# Fitting a minibinder to a Roadblock protein's helical face

How do you grip a surface where exposed hydrophobic side chains sit among very small residues, with charges around the rim? A binder has to cover the nonpolar patches and follow their contours without stripping water from charges it cannot pair. That is the problem posed by this site on a Roadblock/LAMTOR2 domain-containing protein from Methanosarcinales.

The target: MSQTTIDQLNALLADMTARVDCIRGIVISSADGLKIADRFRDHSYDTPIAHAISASIVGLANKSVHNLDLPPSDRIVIYTGGGIVAVFNLGNASLLALLDPDANVGLAMIELQHAAEKVKKVMRL

The starting minibinder, 66 residues long: MQEIWAQAWSELKRVVDEGESKEKLDEVAERYKKEFDERFDDPTGKKVVDIIIDHHAIMWALDQNN

In silico complex, binder last:
Amino acid sequence: MSQTTIDQLNALLADMTARVDCIRGIVISSADGLKIADRFRDHSYDTPIAHAISASIVGLANKSVHNLDLPPSDRIVIYTGGGIVAVFNLGNASLLALLDPDANVGLAMIELQHAAEKVKKVMRL
Amino acid sequence: MQEIWAQAWSELKRVVDEGESKEKLDEVAERYKKEFDERFDDPTGKKVVDIIIDHHAIMWALDQNN
């Protein structure tokens, strides 16, 4: 993947976190759980765990729904008392966002869906 | 460090996809845990290895019921 593509993705993630206050961080990961791009509000955050988790969630979801005779998952939302995790299947990649526990999920998902579409276009997925 | 994670993911995925035994999966998993620990002193990276291993163990188990 070209450095120009990675720079475009990082700029997109920076814009998202600046515009959508409830987003704590976003990662874009390969299907094998490797970093493509990420942005967290705490800029010192070390994200390799989030990348591995993102790929694992998508892979498990897709295997599970396949066993139920359903097509691959589009997106997954996990609610916890300490935060909300939204994961988008991009094909050969994934987008995971960590949200505040009191986020307006409907609004956040609209913004994240638009971001996911832009990411797919930039990565030609 | 990312190279060892990519290799672990790929090899464990192959073991699952080819329907190999749990014993084979465990052998491969232990090899990557040992290799990581010998080459790196990085708790975060070790946790990544554990996630990769746990993911493929679950994927393996799901194939046994299908």
């Amino acid at each position: 993947m070209s450095q120009t593509t990675i720079d475009q993705l990082n700029a997109l993630l920076a814009d998202m976190t600046a515009r959508v206050d409830c987003i704590r961080g976003i990662v874009i990961s390969s299907a094998d759980g490797l970093k493509i791009a990420d942005r967290f509000r705490d800029h010192s955050y070390d994200t390799p765990i989030a990348h591995a988790i993102s790929a694992s969630i998508v892979g498990l979801a897709n295997k599970s729904v396949h066993n139920l005779d359903l097509p691959p998952s589009d997106r997954i939302v996990i609610y916890t008392g300490g935060g909300i995790v939204a994961v988008f299947n991009l094909g050969n990649a994934s987008l995971l966002a960590l949200l505040d526990p009191d986020a307006n999920v409907g609004l956040a998902m609209i913004e994240l869906q638009h971001a996911a579409e832009k990411v797919k276009k930039v990565m030609r997925l | 460090m990312q190279e060892i994670w990519a290799q672990a993911w790929s090899e464990l995925k192959r073991v699952v996809d080819e329907g190999e035994s749990k014993e084979k999966l465990d052998e491969v998993a232990e090899r990557y845990k040992k290799e990581f620990d010998e080459r790196f002193d990085d708790p975060t990276g070790k946790k990544v290895v554990d996630i990769i291993i746990d993911h493929h163990a679950i994927m393996w188990a799901l194939d046994q019921n299908n």

All structures and outcomes here are computed predictions, untested by experiment.

The binder's first helix meets a target loop carrying Asp32 and Leu34, while its third helix runs along the target from Asp46 to Lys63. Each candidate is made from, and compared with, the best design so far, called the parent sequence.

## 1. V48Y/L62P

In the binder's third helix, Val48 rests against target Pro48 and Ile49, and Leu62 against target Lys63. Relative to the parent sequence, the pair makes the predicted interaction much weaker. No reliable binding pose emerges. Proline may disrupt the helix and tyrosine may crowd the interface, but their effects cannot be separated.

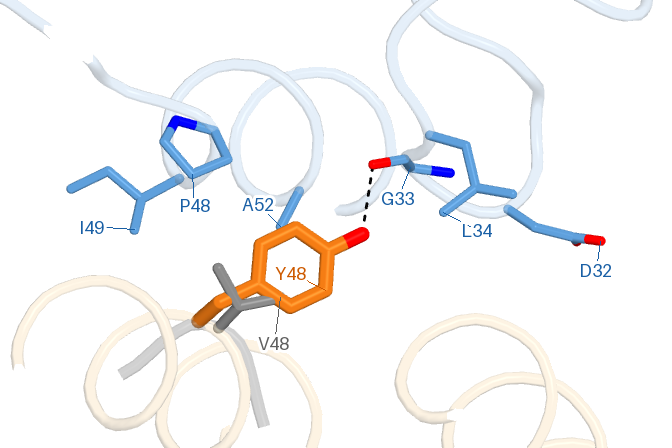
V48Y, with the old side chain in gray, the new in orange, and target residues including Pro48 and Ile49 in blue. In every panel, a dashed line is a polar contact in that particular model; the description keeps to bonds found in a majority of the models.

## 2. M59L

Binder Met59, also in helix 3, lies across target Gly59, Leu60 and Lys63. The substitution brings a loss of predicted affinity. Leucine keeps the other contacts but misses the glycine, suggesting that flexible, unbranched methionine reaches this low spot more easily.

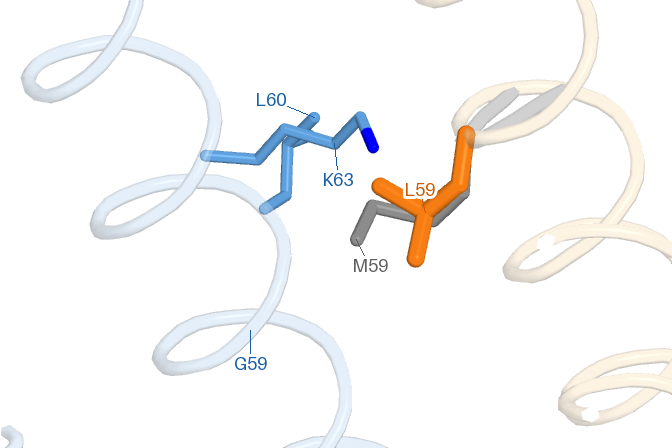
M59L beside target Gly59, Leu60 and Lys63.

## 3. Q2K/N66L

At opposite ends of the binder, Gln2 leans on target Leu34 and Asn66 grazes target Asn67. This candidate's modelled affinity decreases. Binder Lys2 only brushes the leucine and Leu66 finds no lasting partner, although binder Ile58 gains contact with target Leu60. Looser contact at the ends may be responsible.

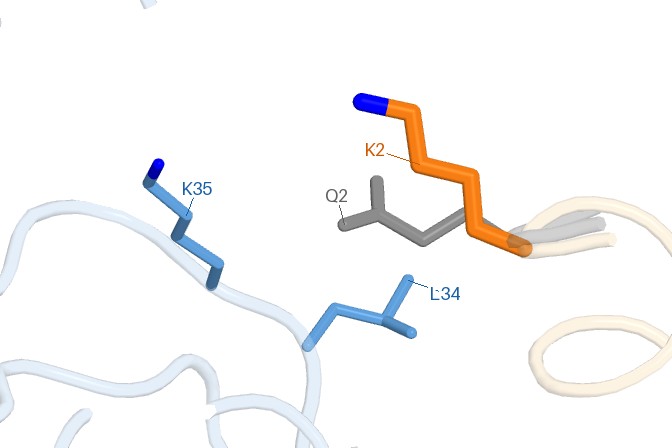
Q2K near target Leu34 and Lys35.

## 4. Q7A/W60Y

Neither binder Gln7, in helix 1, nor Trp60, in helix 3, touches the target consistently. Together, the substitutions make the predicted interaction stronger, and this becomes the parent sequence.

The new residues also stay off the interface, but binder His55 and Ile58 now touch target Leu60. The helices may settle differently, though the contacts do not reveal why or which substitution matters.

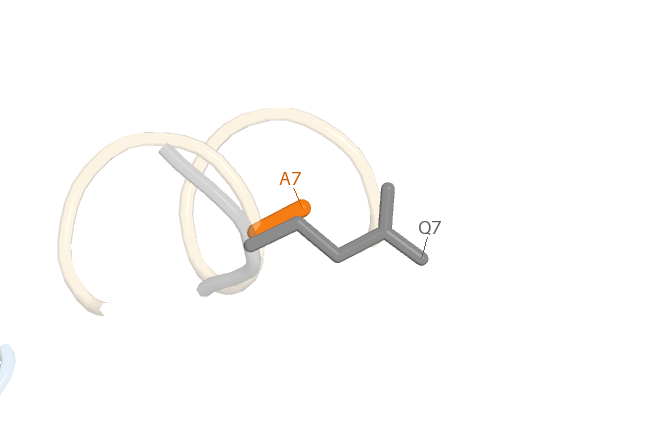
Q7A, with no target residue close enough to be drawn.

## 5. I51R/M59W

In the new parent sequence, Ile51 of helix 3 sits on target Ala52 and Ile53, while binder Met59 still spans target Gly59, Leu60 and Lys63. The result is a large loss of predicted affinity, with no dependable pose. Arginine puts a charge on a nonpolar patch and tryptophan adds rigid bulk; either could spoil the fit.

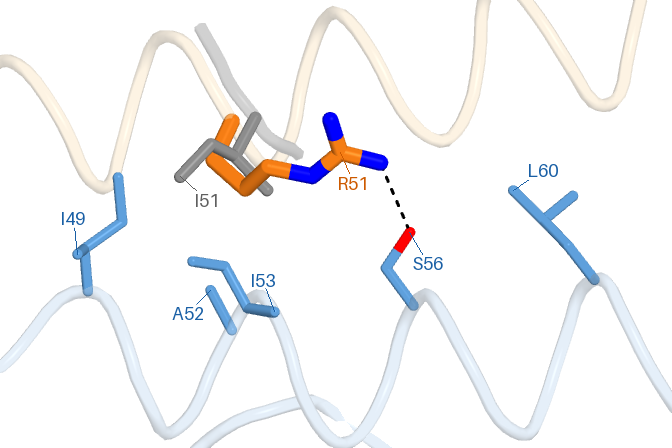
I51R among target Ile49, Ala52, Ile53 and Ser56.

## 6. W5L/H55V

Binder Trp5, in helix 1, covers target Leu34 and Pro48. Binder His55, in helix 3, hydrogen-bonds to target Ser56 and touches Gly59 and Leu60 beyond it. Computed affinity falls sharply, and the binder's placement becomes uncertain. Both replacements are smaller, and valine's side chain cannot hydrogen-bond, so coverage and polar pairing may both suffer.

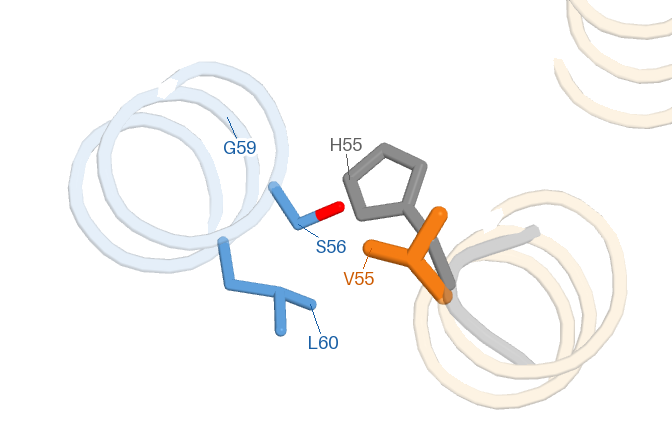
H55V facing target Ser56, Gly59 and Leu60.

## 7. W9K/T44V

Trp9, in the binder's first helix, hydrogen-bonds to target Asp32 and touches target Ala55. Thr44, in its third, hydrogen-bonds to target Asp46 and nestles against target Pro48 and Ile49. Replacing both makes the modelled interaction far weaker, leaving no convincing arrangement.

Lysine could in principle pair with aspartate, but it lacks tryptophan's broad ring. Valine has threonine's shape without its hydroxyl. Either difference might matter.

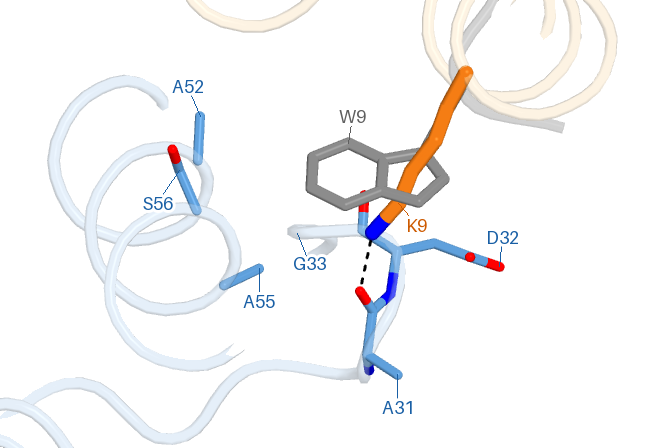
W9K near target Asp32, Ala52 and Ala55.

## 8. M59Q/D63F

Binder Met59 covers target Gly59, Leu60 and Lys63, and one turn along, binder Asp63 forms a salt bridge with that lysine. This candidate shows a large loss of predicted affinity.

Binder Gln59 touches only target Leu60. Phenylalanine lies against target Lys63 and Asn67 but offers no charge. Binder Leu62 also loses the lysine, and binder Asn66 loses a hydrogen bond to target Asn67, so this whole end appears to loosen.

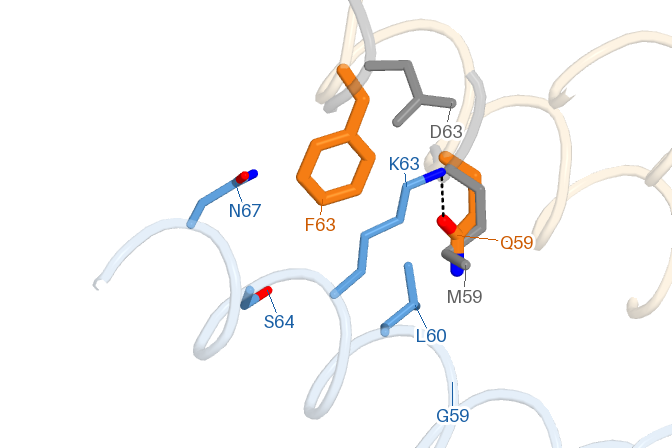
M59Q/D63F opposite target Gly59, Leu60, Lys63 and Asn67.

## 9. T44Q/M59L

Binder Thr44 meets target Asp46, Pro48 and Ile49, and binder Met59 meets target Gly59, Leu60 and Lys63. With both replaced, expected affinity decreases. Glutamine loses the hydrogen bond to the aspartate and the proline contact, leucine again misses the glycine, and binder His55 parts from target Leu60. Since M59L is unfavorable alone, glutamine's share is unclear.

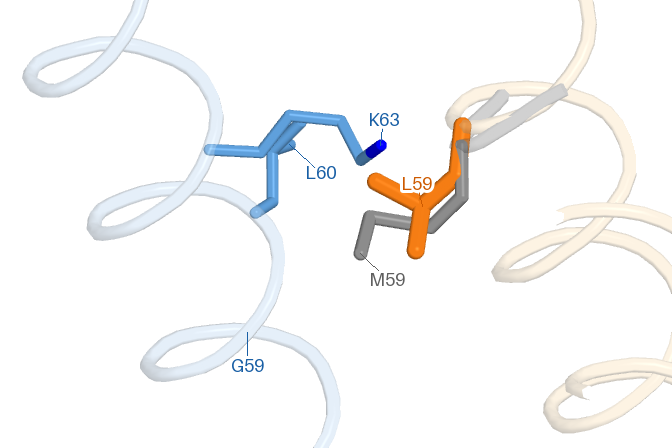
M59L with target Gly59, Leu60 and Lys63.

## 10. L62Q

Binder Leu62 lies against target Lys63 near the end of helix 3. The substitution makes the predicted interaction stronger and is carried forward. Glutamine touches the same lysine, so the contacts do not explain the gain. An amide may simply be comfortable beside a charge at the interface's edge.

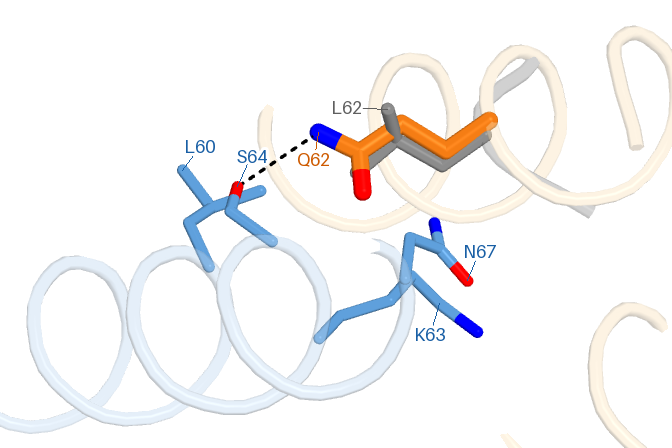
L62Q near target Leu60, Lys63, Ser64 and Asn67.

## 11. K47M/M59W

Binder Lys47, in helix 3, rests on target Ile49, and binder Met59 on the patch around target Gly59. Predicted affinity suffers a large loss, and no trustworthy pose is found. Both candidates containing M59W end this way, which casts suspicion on the bulky ring, though neither tests it alone.

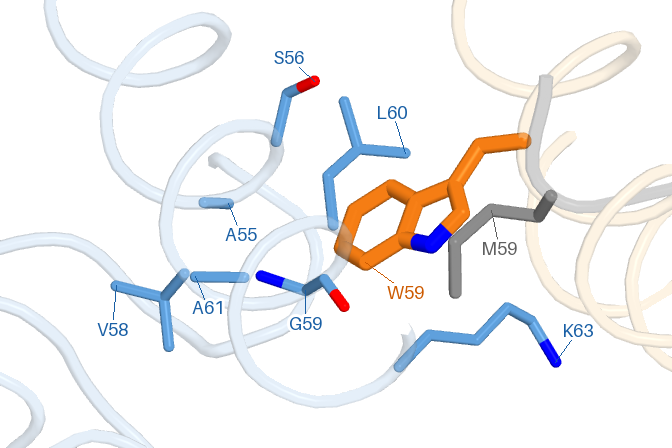
M59W, laid onto the earlier design's pose, near target Gly59, Leu60 and Lys63.

## 12. N66D

The binder's terminal Asn66 hydrogen-bonds to target Asn67. Modelled affinity is roughly maintained, and the parent sequence stays unchanged. Aspartate makes no persistent target contact, suggesting that this bond contributes little, as is common at a mobile chain end.

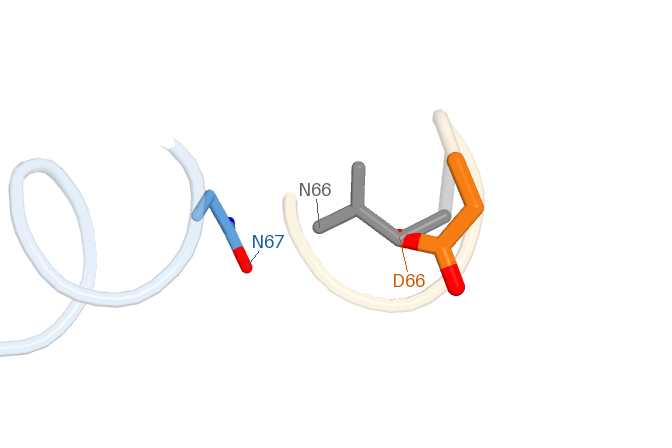
N66D beside target Asn67.

## 13. T44H

Binder Thr44 hydrogen-bonds to target Asp46 while touching target Pro48 and Ile49. Histidine here makes the predicted interaction much weaker. It keeps a hydrogen bond to the aspartate and still reaches the isoleucine, but loses the proline. A hydrogen bond alone seems insufficient; threonine's compact shape probably matters too.

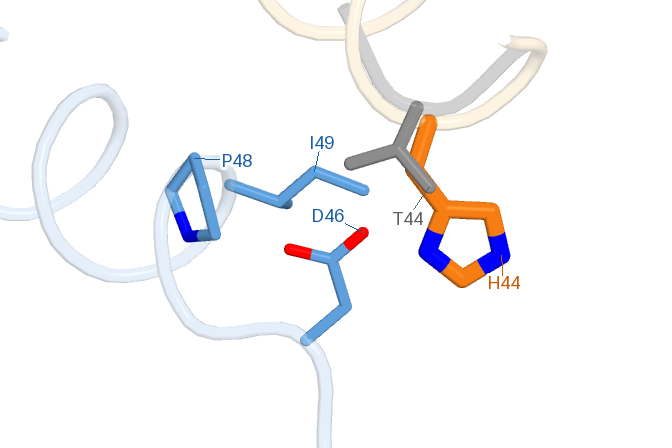
T44H beside target Asp46, Pro48 and Ile49.

## 14. W5L/T44H

Binder Trp5 and Thr44 approach target Pro48 from different helices, with the former also covering target Leu34 and the latter target Asp46 and Ile49. The pair brings a large loss of predicted affinity and no well-defined complex. Packing around the proline may be undermined from both sides, although T44H alone already costs a great deal.

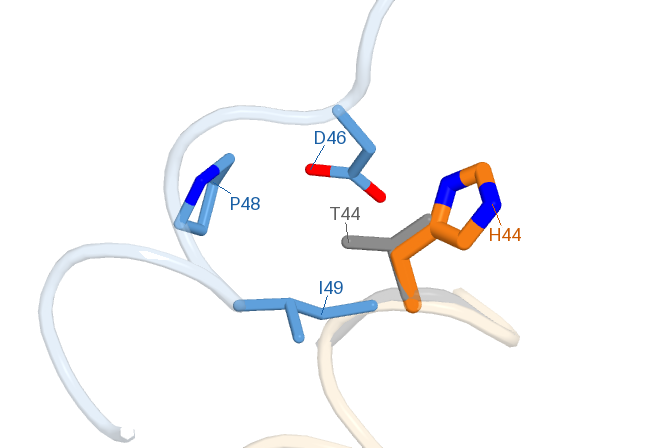
T44H with target Asp46, Pro48 and Ile49.

## 15. I58A/Q62L

In helix 3, binder Ile58 touches target Leu60, and binder Gln62 touches target Lys63. This candidate's computed affinity increases, and it becomes the parent sequence. Alanine only skims target Leu60, while the restored leucine keeps the lysine contact.

This sequence differs from candidate 4 only by I58A and improves on that candidate's successor, which points to alanine as the helpful change. It may stabilize the helix or let it sit more comfortably against the target.

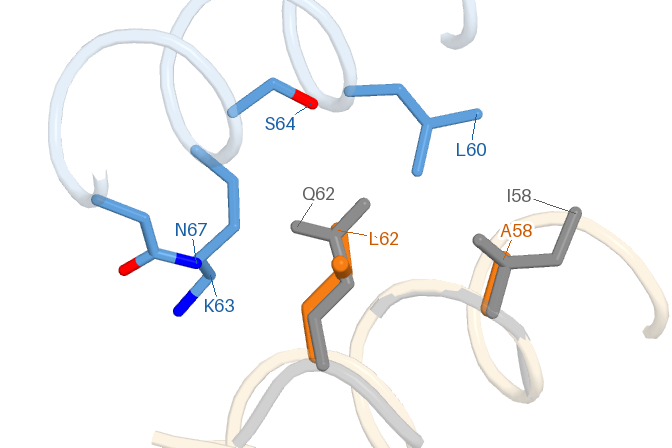
I58A/Q62L opposite target Leu60, Lys63, Ser64 and Asn67.

## 16. A58V

Binder Ala58 makes only glancing contact with target Leu60. Relative to the parent sequence, valine makes the predicted interaction much weaker, even though it restores fuller contact with that leucine. Like isoleucine, valine branches next to the backbone, so both may crowd this spot or suit the helix less well than alanine.

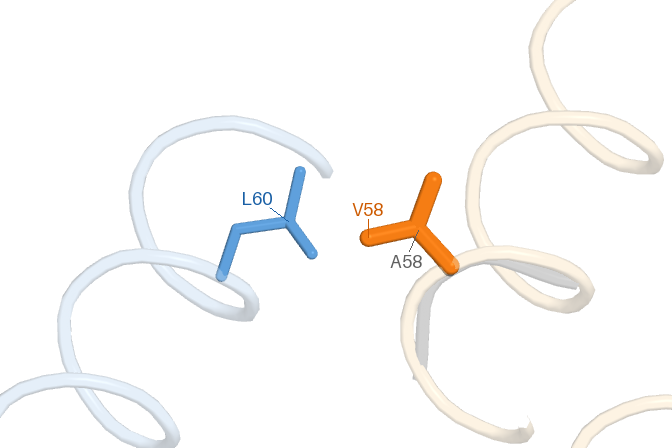
A58V beside target Leu60.

## What this target wants

The best design is candidate 15, which carries Q7A/I58A/W60Y and is predicted to bind far better than the starting minibinder.

Its sequence: MQEIWAAAWSELKRVVDEGESKEKLDEVAERYKKEFDERFDDPTGKKVVDIIIDHHAAMYALDQNN

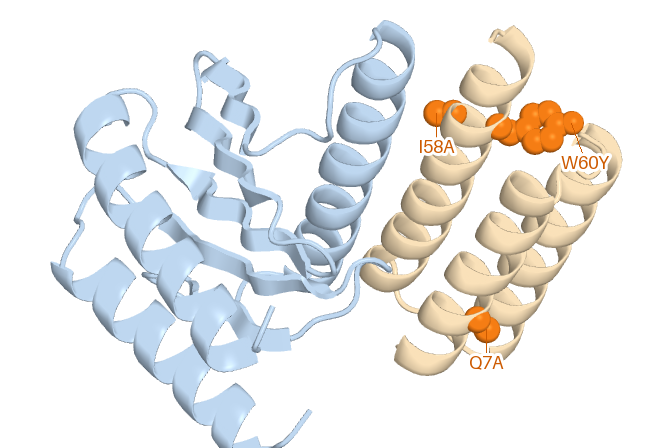
The final complex, with the target in pale blue, the binder in pale orange, and side chains that differ from the start as orange spheres.

The predictions favor keeping the central contacts and adjusting the residues around them. The clearest preferences on the binder are compact, hydrogen-bonding Thr44 against target Asp46 and Pro48, flexible Met59 over target Gly59, and small Ala58 beside target Leu60.

Paired substitutions give less direct support to the binder's aromatic Trp5 and Trp9 at the target loop, its nonpolar Val48 and Ile51, and its long Lys47. The same holds for binder His55 bonding to target Ser56 and binder Asp63 pairing with target Lys63. Away from the interface, Q7A/W60Y is favored as a pair. The binder's edge is more permissive: position 62 accommodates leucine or glutamine, with glutamine preferred in the direct comparison, and position 66 takes asparagine or aspartate.

The predictions argue against branched side chains at binder positions 58 and 59 and larger ones at 44. More tentatively, they disfavor large rings at 48 or 59, a charge at 51, and proline within helix 3.